The target was the terminase small subunit of a Rhodospirillaceae bacterium, and the binder was a nanobody. The site lay along the target's helices and an adjoining loop. All structures and outcomes here were computed, so each verdict reflects a predicted interface and not a measured affinity.

Target sequence: MPTKDELTADINAMAVEITEALTLLKNDEDVELVDIEPRVRAAMEAVGDLAPDDAVEMRPLLVSLLEKMEEFSLILQDKINEINTEEDNARKEESDENN

Starting nanobody: QVQLQESGGGLVMTGGSLRLSCAVSGRTNDVLAMAWFRQAPGKEREFVSGMYTLFDVIYSADSVKDRFTISRDKTKNTVYLQMNSLKPEDTAVYYCAAGPRISAYSYREPDGYDYWGQGTQVTVSS

Computed backbone of the complex, before any changes:
Amino acid sequence: MPTKDELTADINAMAVEITEALTLLKNDEDVELVDIEPRVRAAMEAVGDLAPDDAVEMRPLLVSLLEKMEEFSLILQDKINEINTEEDNARKEESDENN
Amino acid sequence: QVQLQESGGGLVMTGGSLRLSCAVSGRTNDVLAMAWFRQAPGKEREFVSGMYTLFDVIYSADSVKDRFTISRDKTKNTVYLQMNSLKPEDTAVYYCAAGPRISAYSYREPDGYDYWGQGTQVTVSS
């Protein structure tokens, strides 16, 4: 069972990884995130297993991590939607030319 | 190393439905992106639908987004493509693809994915 200090280090490391991933995503670069989903799930479970006072102390760190992950998801979705729209418009213009 | 095995293809009438499955094995922790592509005779492989396993972010080509739904079963390491209201133009070999990258600009490109299945034939007749 990880200690509070080990959990803090793990959560902070993941936060750094997501922050770097957000920067890459905003710059239209490829993103690789190694095992991030299972690591986040494991951290959430481990915080829940801590003594109550420690769990309360750790909650803001976990919330901050989850907020960064949500931001990543929303920006990714927005960029995918932009590209879908651009490709669909190009395809439609080609179809109209054949008429 | 990741291995993908498609199944569920076949012959179906216009308006019918099929569900494709893609079993994922090997180093599945390396997989962040999953997608379905298809290739009709004489055409290039084209993107159909995909998802990122992080947050289950789903994306589909506009031509199929009202009719096709991608999903996954984490406990079975299996990705599905539910195809409804099938049309003759959906006839193609359908491929499952996977990779370790999230890329908003290359998710529609075959080069965005490292691992591929052998394909399963879907034929939609009039």
């Amino acid at each position: 069972m990880p200690t509070k200090d080990e959990l803090t280090a793990d959560i902070n490391a993941m936060a750094v990884e997501i922050t770097e991933a957000l920067t890459l995503l905003k710059n239209d670069e490829d993103v690789e995130l190694v095992d991030i989903e299972p690591r986040v799930r494991a951290a959430m479970e481990a915080v829940g297993d801590l003594a109550p006072d420690d769990a309360v102390e750790m909650r803001p760190l976990l919330v901050s991590l989850l907020e960064k992950m949500e931001e990543f998801s929303l920006i990714l979705q927005d960029k995918i939607n932009e590209i879908n729209t651009e490709e669909d418009n190009a395809r439609k213009e080609e179809s109209d030319e054949n008429n | 190393q990741v291995q993908l095995q498609e199944s569920g293809g076949g012959l179906v009438m216009t308006g019918g439905s099929l569900r494709l499955s893609c079993a994922v094995s090997g180093r599945t922790n390396d997989v962040l992106a999953m997608a379905w592509f298809r290739q009709a005779p004489g055409k290039e492989r084209e993107f159909v639908s995909g998802m990122y396993t992080l947050f289950d972010v789903i994306y589909s080509a506009d031509s199929v987004k009202d009719r096709f739904t991608i999903s996954r079963d984490k406990t079975k390491n299996t990705v599905y493509l539910q195809m409804n209201s099938l049309k003759p133009e959906d006839t193609a070999v359908y491929y499952c693809a996977a990779g370790p990258r999230i890329s908003a600009y290359s998710y529609r490109e075959p080069d965005g994915y490292d691992y591929w299945g052998q394909g399963t034939q879907v034929t939609v007749s009039s």

Numbering runs sequentially along each chain, without an antibody scheme. On the target, the loop ran from Asp30 to Asp35, and the main helical stretch from Met69 to Arg91. The starting nanobody had no reliably modelled pose. Each candidate was built on, and compared with, the best design so far, called the parent.

## Candidate 1

With p.Ile102Leu and p.Ser106Thr in CDR3, predicted engagement of the target waned. Both changes were conservative, one rearranging a hydrocarbon branch and the other adding a methyl group. Neither parent nor candidate had a dependable pose, so contacts could not explain the decline. The starting design remained the parent.

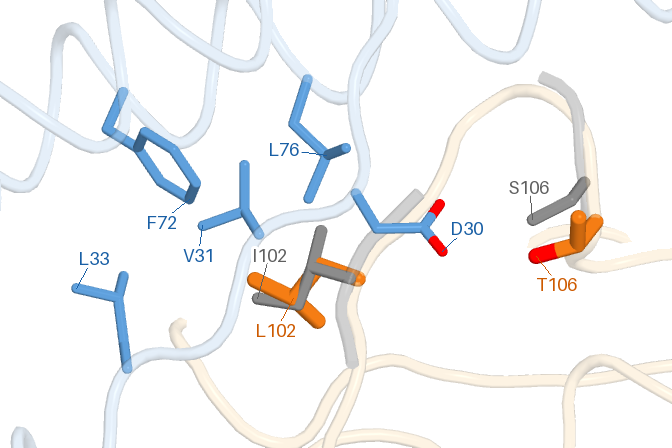
Binder changes p.Ile102Leu and p.Ser106Thr are shown with target Val31, Leu33, Phe72 and Leu76, with old side chains gray, new ones orange and target residues blue. These views use one predicted model apiece and draw its polar contacts as dashes; only those that persist from model to model count as bonds in the text.

## Candidate 2

The variant with p.Tyr105Lys and p.Tyr107Arg in CDR3 gained predicted affinity. A credible pose emerged, in which binder Arg107 lay against target Ile80 and Ile83 and hydrogen-bonded to Asn84, while binder Lys105 grazed target Asp28. Replacing aromatic rings with positive side chains plausibly suited this acidic protein, though the two contributions could not be separated. Both were carried forward.

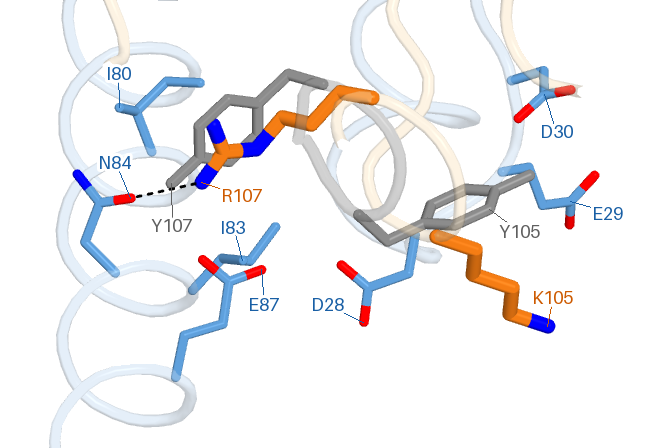
Binder changes p.Tyr107Arg and p.Tyr105Lys are shown with target Asp28, Ile80, Ile83 and Asn84.

## Candidate 3

When p.Asn29Asp, p.Phe55Leu and p.Ala104Ser were made, one in each CDR, the binder was predicted to bind worse and lost its defined pose. In the parent, binder Asn29 had hydrogen-bonded to target Asp35, Phe55 had rested on target Met69 and Ser73, and Ala104 had brushed target Asp28 and Ile83. An aspartate facing Asp35 may have been repelled, but the other changes could also have contributed. The parent stayed.

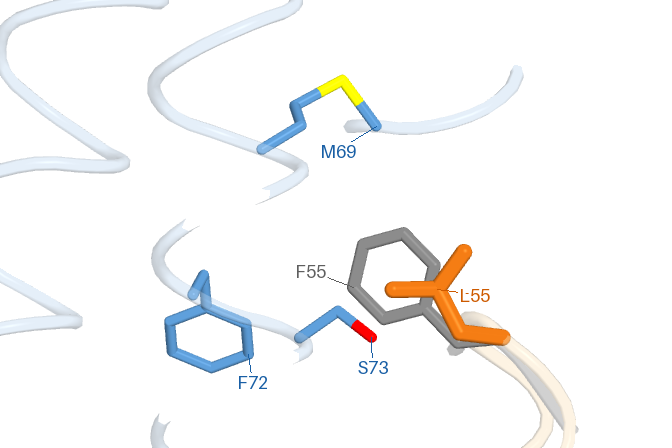
Binder change p.Phe55Leu is shown with target Met69, Phe72 and Ser73.

## Candidate 4

After p.Asp30Pro and p.Leu32Met in CDR1, modelled binding deteriorated. Slight touches became closer packing, with binder Pro30 against target Val34 and binder Met32 against target Glu32 and Leu33. However, binder Asn29 stopped packing against target Asp35. Proline's rigid backbone may have shifted its neighbour, although that remained an inference. Neither change was kept.

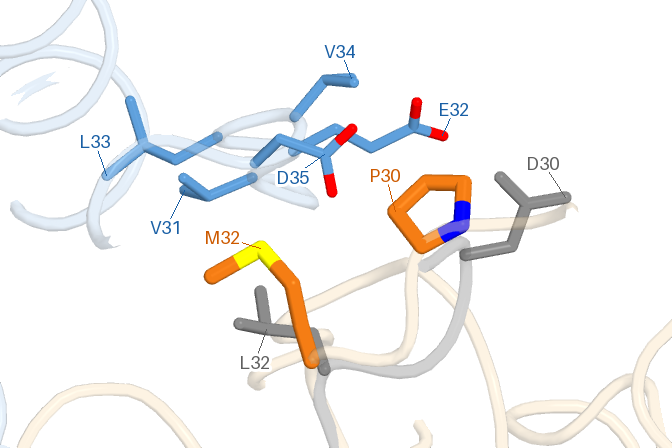
Binder changes p.Leu32Met and p.Asp30Pro are shown with target Glu32, Leu33, Val34 and Asp35.

## Candidate 5

Carrying p.Thr53Val and p.Val57Trp in CDR2 and p.Arg108Gly in CDR3, the binder was expected to attach far less firmly. No trustworthy pose remained. Binder Thr53 had only skimmed target Glu37, but Val57 had sat against target Leu76, where tryptophan may have been too bulky. Binder Arg108 had formed a hydrogen bond to target Asn84 and a salt bridge with Glu87, which a glycine side chain could not supply. The parent was retained.

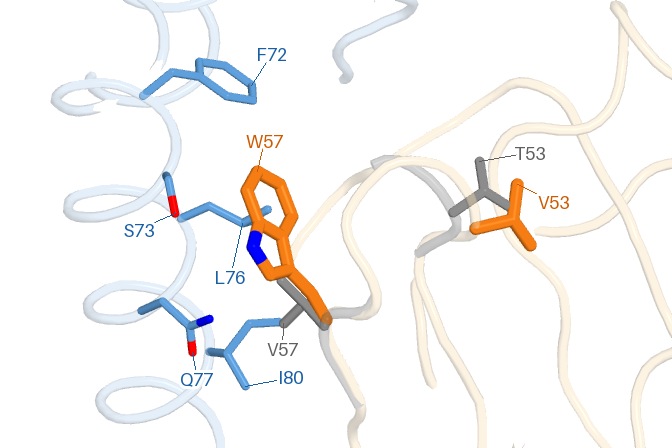
Binder changes p.Val57Trp and p.Thr53Val, laid onto the parent's pose, are shown with target Ser73, Leu76 and Ile80.

## Candidate 6

For p.Leu32Asn, p.Val57Ile and p.Ala104Val, the prediction in a word was better. In CDR1, Asn32 turned a glancing contact into a hydrogen bond with the backbone of target Leu33. In CDR2, Ile57 reached target Ser73 as well as Leu76. In CDR3, Val104 nestled against target Lys79, Ile80 and Ile83, where alanine had made little contact. Modestly larger hydrocarbons probably filled the helical surface more fully.

Elsewhere, binder Arg107 gave up its packing on target Ile80 and Ile83 and gained a salt bridge with Glu87. Binder Arg72 paired with target Glu37, and binder Ile102 settled against target Val31. All three changes entered the parent, with the credit shared.

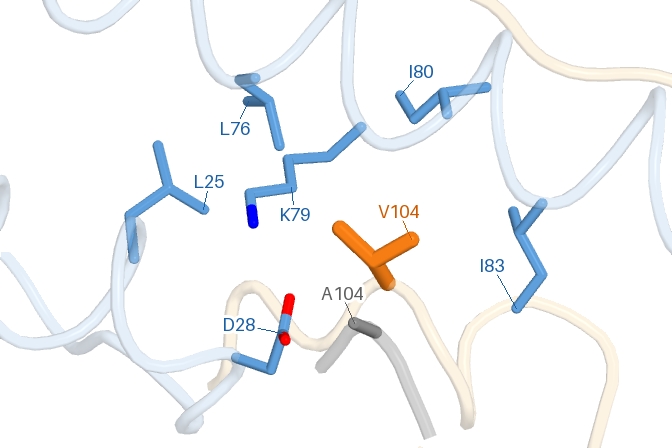
Binder change p.Ala104Val is shown with target Lys79, Ile80 and Ile83.

## Candidate 7

With p.Ile57Ser and p.Ile102Met, computed engagement fell sharply. Binder Ser57 only brushed the target helix that isoleucine had packed against. Binder Met102 kept the backbone hydrogen bond to target Val31 and the contact with Phe72, but traded packing on Val31 and Leu76 for Leu33. Binder Val104 also lost target Ile80, and Arg107 lost its bridge to target Glu87. Poorer coverage of target Leu76 was a likely contributor. Both changes were dropped.

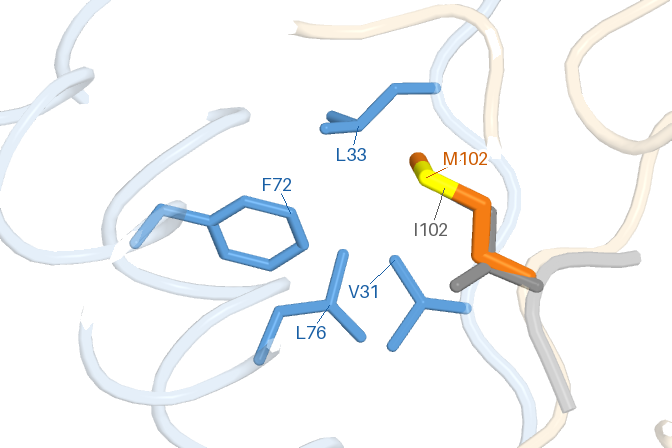
Binder change p.Ile102Met is shown with target Val31, Leu33, Phe72 and Leu76.

## Candidate 8

The p.Ser103Arg variant, altered only in CDR3, lost predicted affinity. Serine had hydrogen-bonded to target Asp30, whereas arginine formed a salt bridge with target Glu32. Binder Arg107 regained target Ile80 and binder Asp62 met target Asp88, but binder Val104 lost its packing on target Lys79 and Ile80. The long side chain apparently disturbed the loop's seating by more than the new charge pair repaid. Serine stayed.

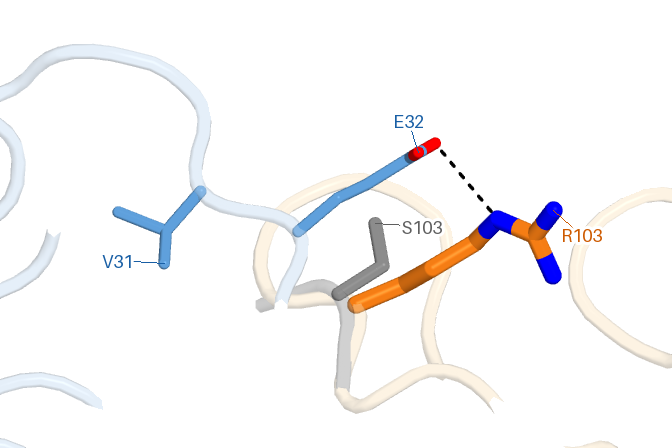
Binder change p.Ser103Arg is shown with target Val31 and Glu32, with the old binder laid onto the new pose.

## Candidate 9

Once p.Ile57Leu, p.Ile102Gln and p.Ser103Ile were made, the binder was predicted to bind much worse and could no longer be placed with confidence. Binder Ile57 had covered target Ser73 and Leu76. Glutamine at 102 was probably too polar for the patch of target Val31, Phe72 and Leu76, and isoleucine at 103 lacked the hydroxyl to bond with target Asp30. No single cause was isolated, and the parent stood.

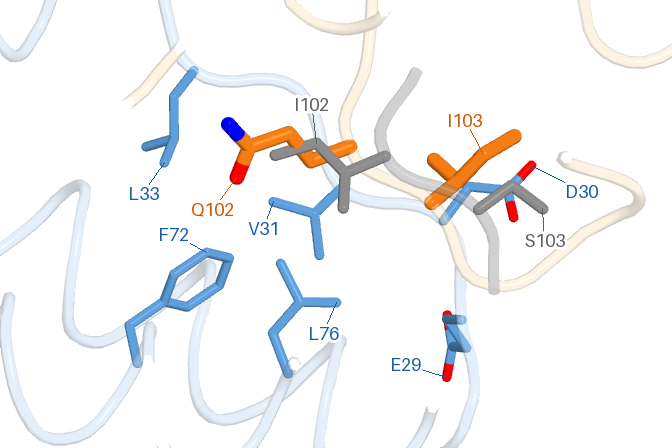
Binder changes p.Ile102Gln and p.Ser103Ile, laid onto the parent's pose, are shown with target Asp30, Val31, Phe72 and Leu76.

## Candidate 10

Following p.Phe55Ile and p.Val104Ile, predicted binding weakened. Binder Ile55 kept target Ser73 but exchanged Met69 for Leu76, while binder Ile104 kept target Ile80 and Ile83 but exchanged Lys79 for Leu25. Binder Leu54 left target Phe72, framework Arg72 and Lys74 lost their salt bridges with target Glu37, and binder Asp30 came near the like-charged target Asp35. The altered shapes seemed to have shifted the wider interface. Neither change was adopted.

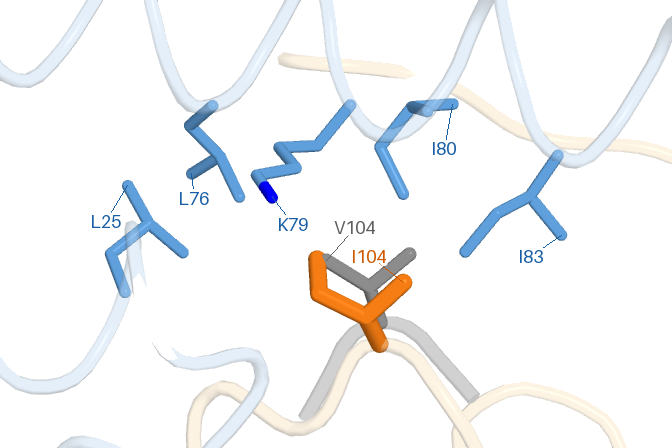
Binder change p.Val104Ile is shown with target Leu25, Lys79, Ile80 and Ile83.

## Candidate 11

Bearing p.Asn29Ser and p.Arg108Lys, the binder was expected to attach more firmly. Binder Ser29 touched the target loop only lightly, where asparagine had packed against Asp35. Binder Lys108 gave up arginine's hydrogen bond to target Asn84, but kept the salt bridge with Glu87 and no longer sat close to the positive Arg91. Relief of that repulsion may have helped, though serine's share was unknown. The pair was carried forward.

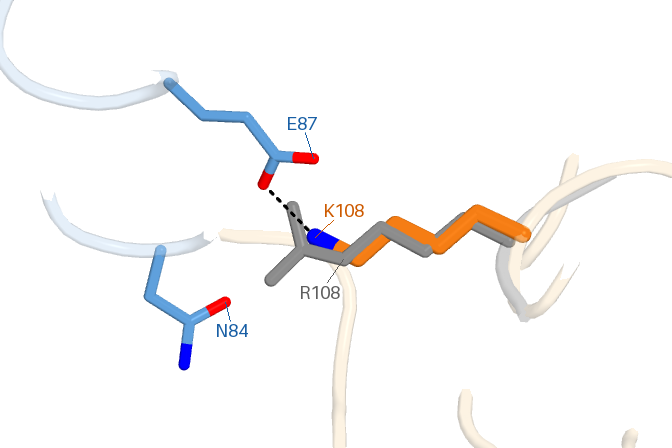
Binder change p.Arg108Lys is shown with target Asn84 and Glu87.

## Candidate 12

The one-word prediction for p.Thr53Ser and p.Phe55Leu in CDR2 was worse. Binder Ser53 skimmed target Glu37 just as threonine had. Binder Leu55, like isoleucine before it, lay against target Ser73 and Leu76 and left Met69. This suggested that the aromatic ring fitted that part of the helix better, although position 55 was never changed alone. The parent was unchanged.

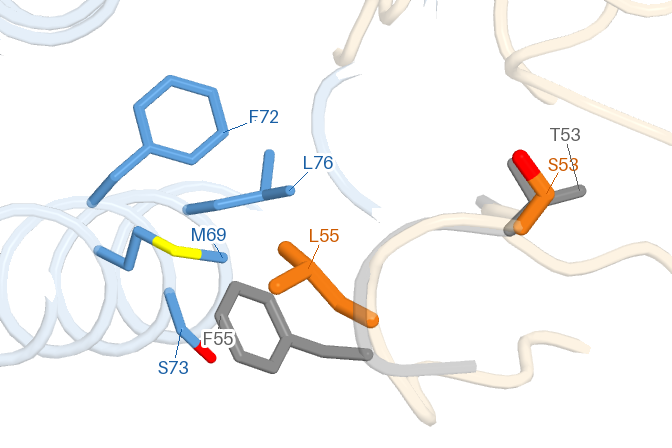
Binder changes p.Phe55Leu and p.Thr53Ser are shown with target Met69, Ser73 and Leu76.

## Candidate 13

With p.Leu54Glu and p.Val104His, modelled engagement dropped steeply. Binder Glu54 abandoned leucine's contact with target Phe72 and hydrogen-bonded to the target backbone from Asp35 to Glu37, placing its negative charge beside those acidic side chains. Binder His104 bonded to target Asp28 and kept Lys79 and Ile83, but lost Ile80. Binder Phe55 moved from target Met69 to Phe72. Repulsion and lost hydrophobic packing probably outweighed the added hydrogen bonds. Both changes were discarded.

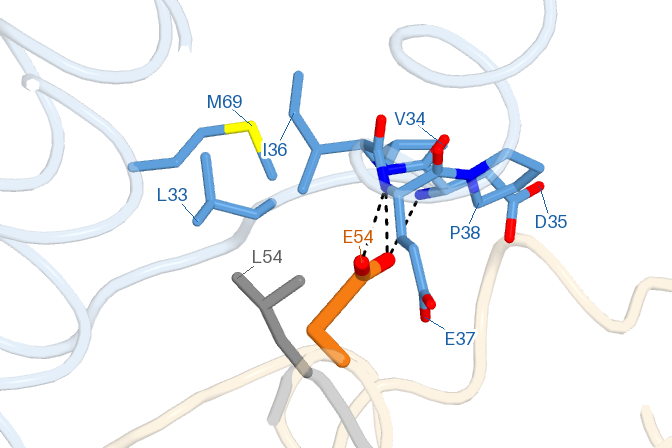
Binder change p.Leu54Glu is shown with target Asp35, Ile36 and Glu37.

## Candidate 14

The p.Pro100Lys variant, altered in CDR3, rose in predicted affinity. Proline had packed against target Glu32, whereas lysine merely grazed Val31 and Glu32, without a salt bridge. Meanwhile, binder Ser29 gained a backbone-to-backbone hydrogen bond with target Asp35. The gain belonged to this single change, but the local contacts did not explain it; a freer backbone or a positive charge near the acidic loop may have helped. This candidate became the parent.

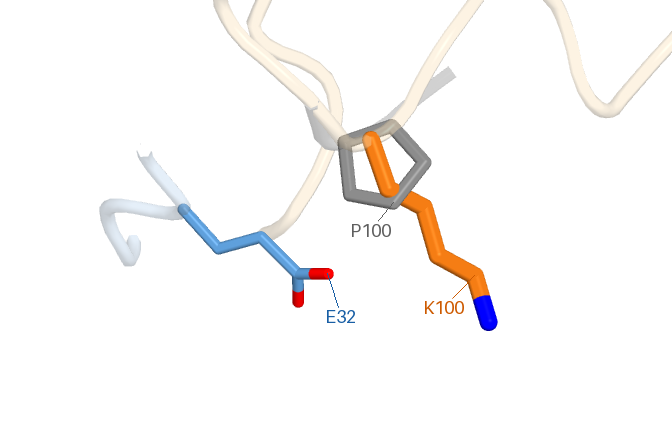
Binder change p.Pro100Lys is shown with target Glu32.

## Candidate 15

When p.Ile58Thr in CDR2 and p.Ser106Arg in CDR3 were made, the binder was predicted to bind about equally well. Neither position held a persistent contact with the target before or after. Added positive charge evidently brought no automatic benefit when it had no partner. The parent was kept.

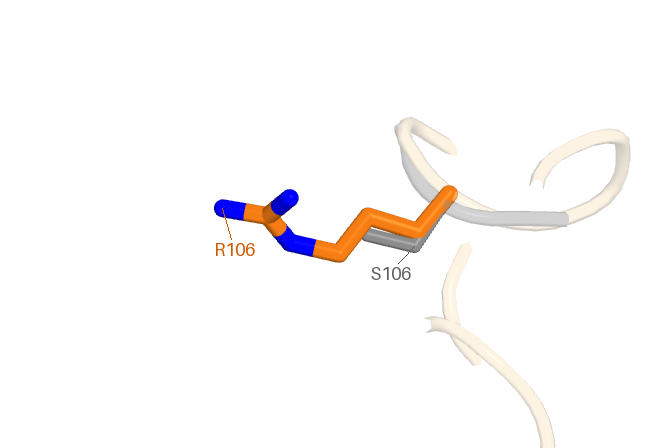
Binder change p.Ser106Arg is shown, with no target residue near enough to be drawn.

## Candidate 16

After p.Ser29Tyr, p.Lys105Ile and p.Arg107Val, computed binding deteriorated greatly. Binder Tyr29 preserved the backbone bond to target Asp35 but not the packing, and position 105 remained a marginal contact. Binder Val107 lost arginine's hydrogen bond to target Asn84 and salt bridge with Glu87. Binder Tyr59 picked up target Ile80 and Asn84, apparently without compensating. Losing the arginine was a plausible main cause, though it was not isolated. None of the changes was kept.

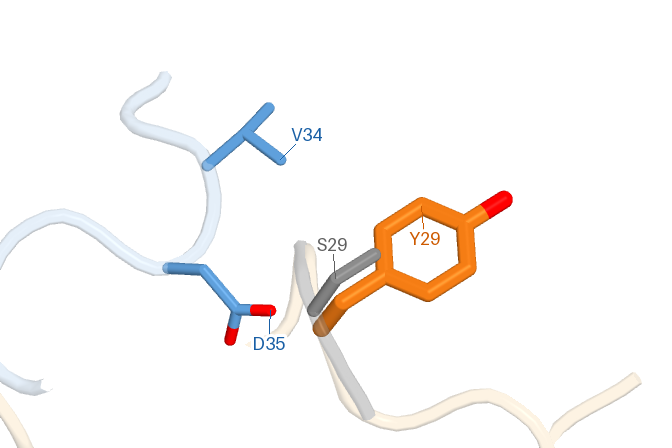
Binder change p.Ser29Tyr is shown with target Val34 and Asp35.

## Candidate 17

Carrying p.Thr53Trp and p.Asp56Gly in CDR2, the binder was expected to attach with similar firmness. Despite its size, binder Trp53 only skimmed target Glu37, and position 56 still had no lasting contact. Binder Leu54 moved from target Phe72 to Glu37, and Phe55 from target Met69 to Leu33. Binder Arg72 lost its bridge to target Glu37, while Ser29 gained a hydrogen bond to target Asp35. These exchanges seemed to balance, and the parent stayed.

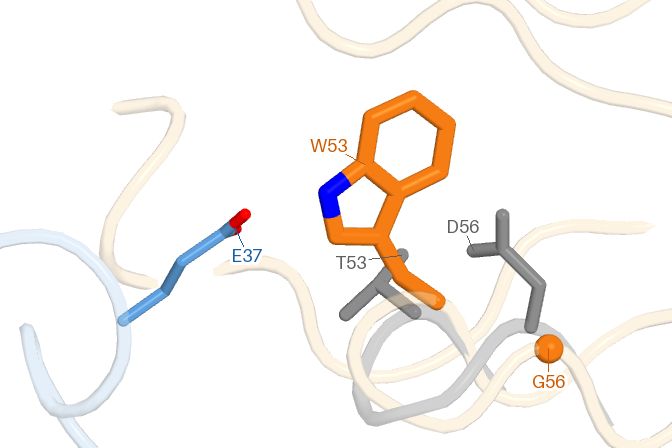
Binder changes p.Thr53Trp and p.Asp56Gly are shown with target Glu37.

## Candidate 18

In a word, the prediction for p.Asp30Ser in CDR1 was neutral. Both binder side chains only brushed target Leu33, so removing the negative charge probably mattered little at this peripheral position. The change was not carried forward.

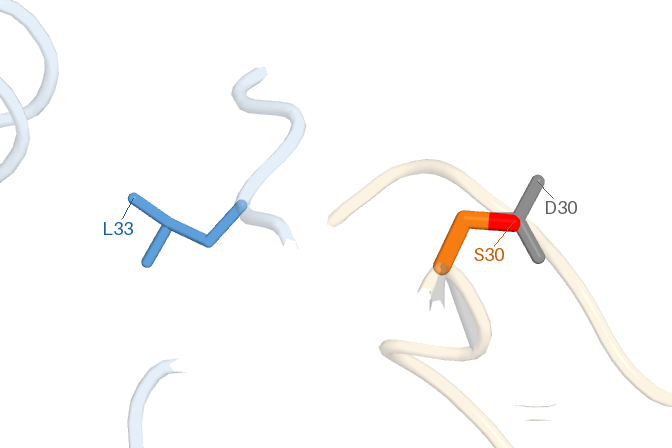
Binder change p.Asp30Ser is shown with target Leu33.

## The design and its target

Candidate 14 was the best overall, with a confidently modelled interface and far better predicted binding than the start. It carried p.Asn29Ser, p.Leu32Asn, p.Val57Ile, p.Pro100Lys, p.Ala104Val, p.Tyr105Lys, p.Tyr107Arg and p.Arg108Lys.

Final nanobody: QVQLQESGGGLVMTGGSLRLSCAVSGRTSDVNAMAWFRQAPGKEREFVSGMYTLFDIIYSADSVKDRFTISRDKTKNTVYLQMNSLKPEDTAVYYCAAGKRISVKSRKEPDGYDYWGQGTQVTVSS

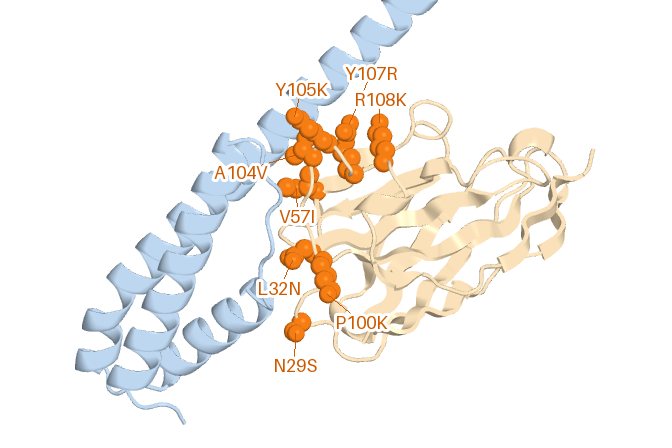
The final complex is shown with the target pale blue, the binder pale orange and side chains that differ from the start as orange spheres.

The predictions favored a hydrophobic centre with closely fitting side chains. Binder Ile102 covered target Val31, Phe72 and Leu76, and binder Val104 covered target Lys79, Ile80 and Ile83. In CDR2, Tyr52 and Ile57 converged on target Leu76, Leu54 met target Ile36 and Phe72, and aromatic Phe55 met target Met69 and Ser73.

Along the target loop, they favored small polar residues and backbone hydrogen bonds: binder Ser29 with target Asp35, Asn32 with target Leu33, Ile102 with target Val31, and Ser103 with target Asp30. Lysine was preferred to proline at binder position 100. Positive side chains with acidic partners ringed the interface: binder Arg101 with target Asp30, framework Arg72 and Lys74 with target Glu37, and binder Arg107 and Lys108 with target Glu87. Binder positions 30, 53, 56, 58 and 106 looked more permissive.

The predictions argued against arginine at binder position 103. Less certainly, because those changes came in groups, they disfavored acidic residues facing target Asp35 and Glu37, polar or reshaped side chains in the hydrophobic centre, and removal of the positive charges at binder positions 107 and 108.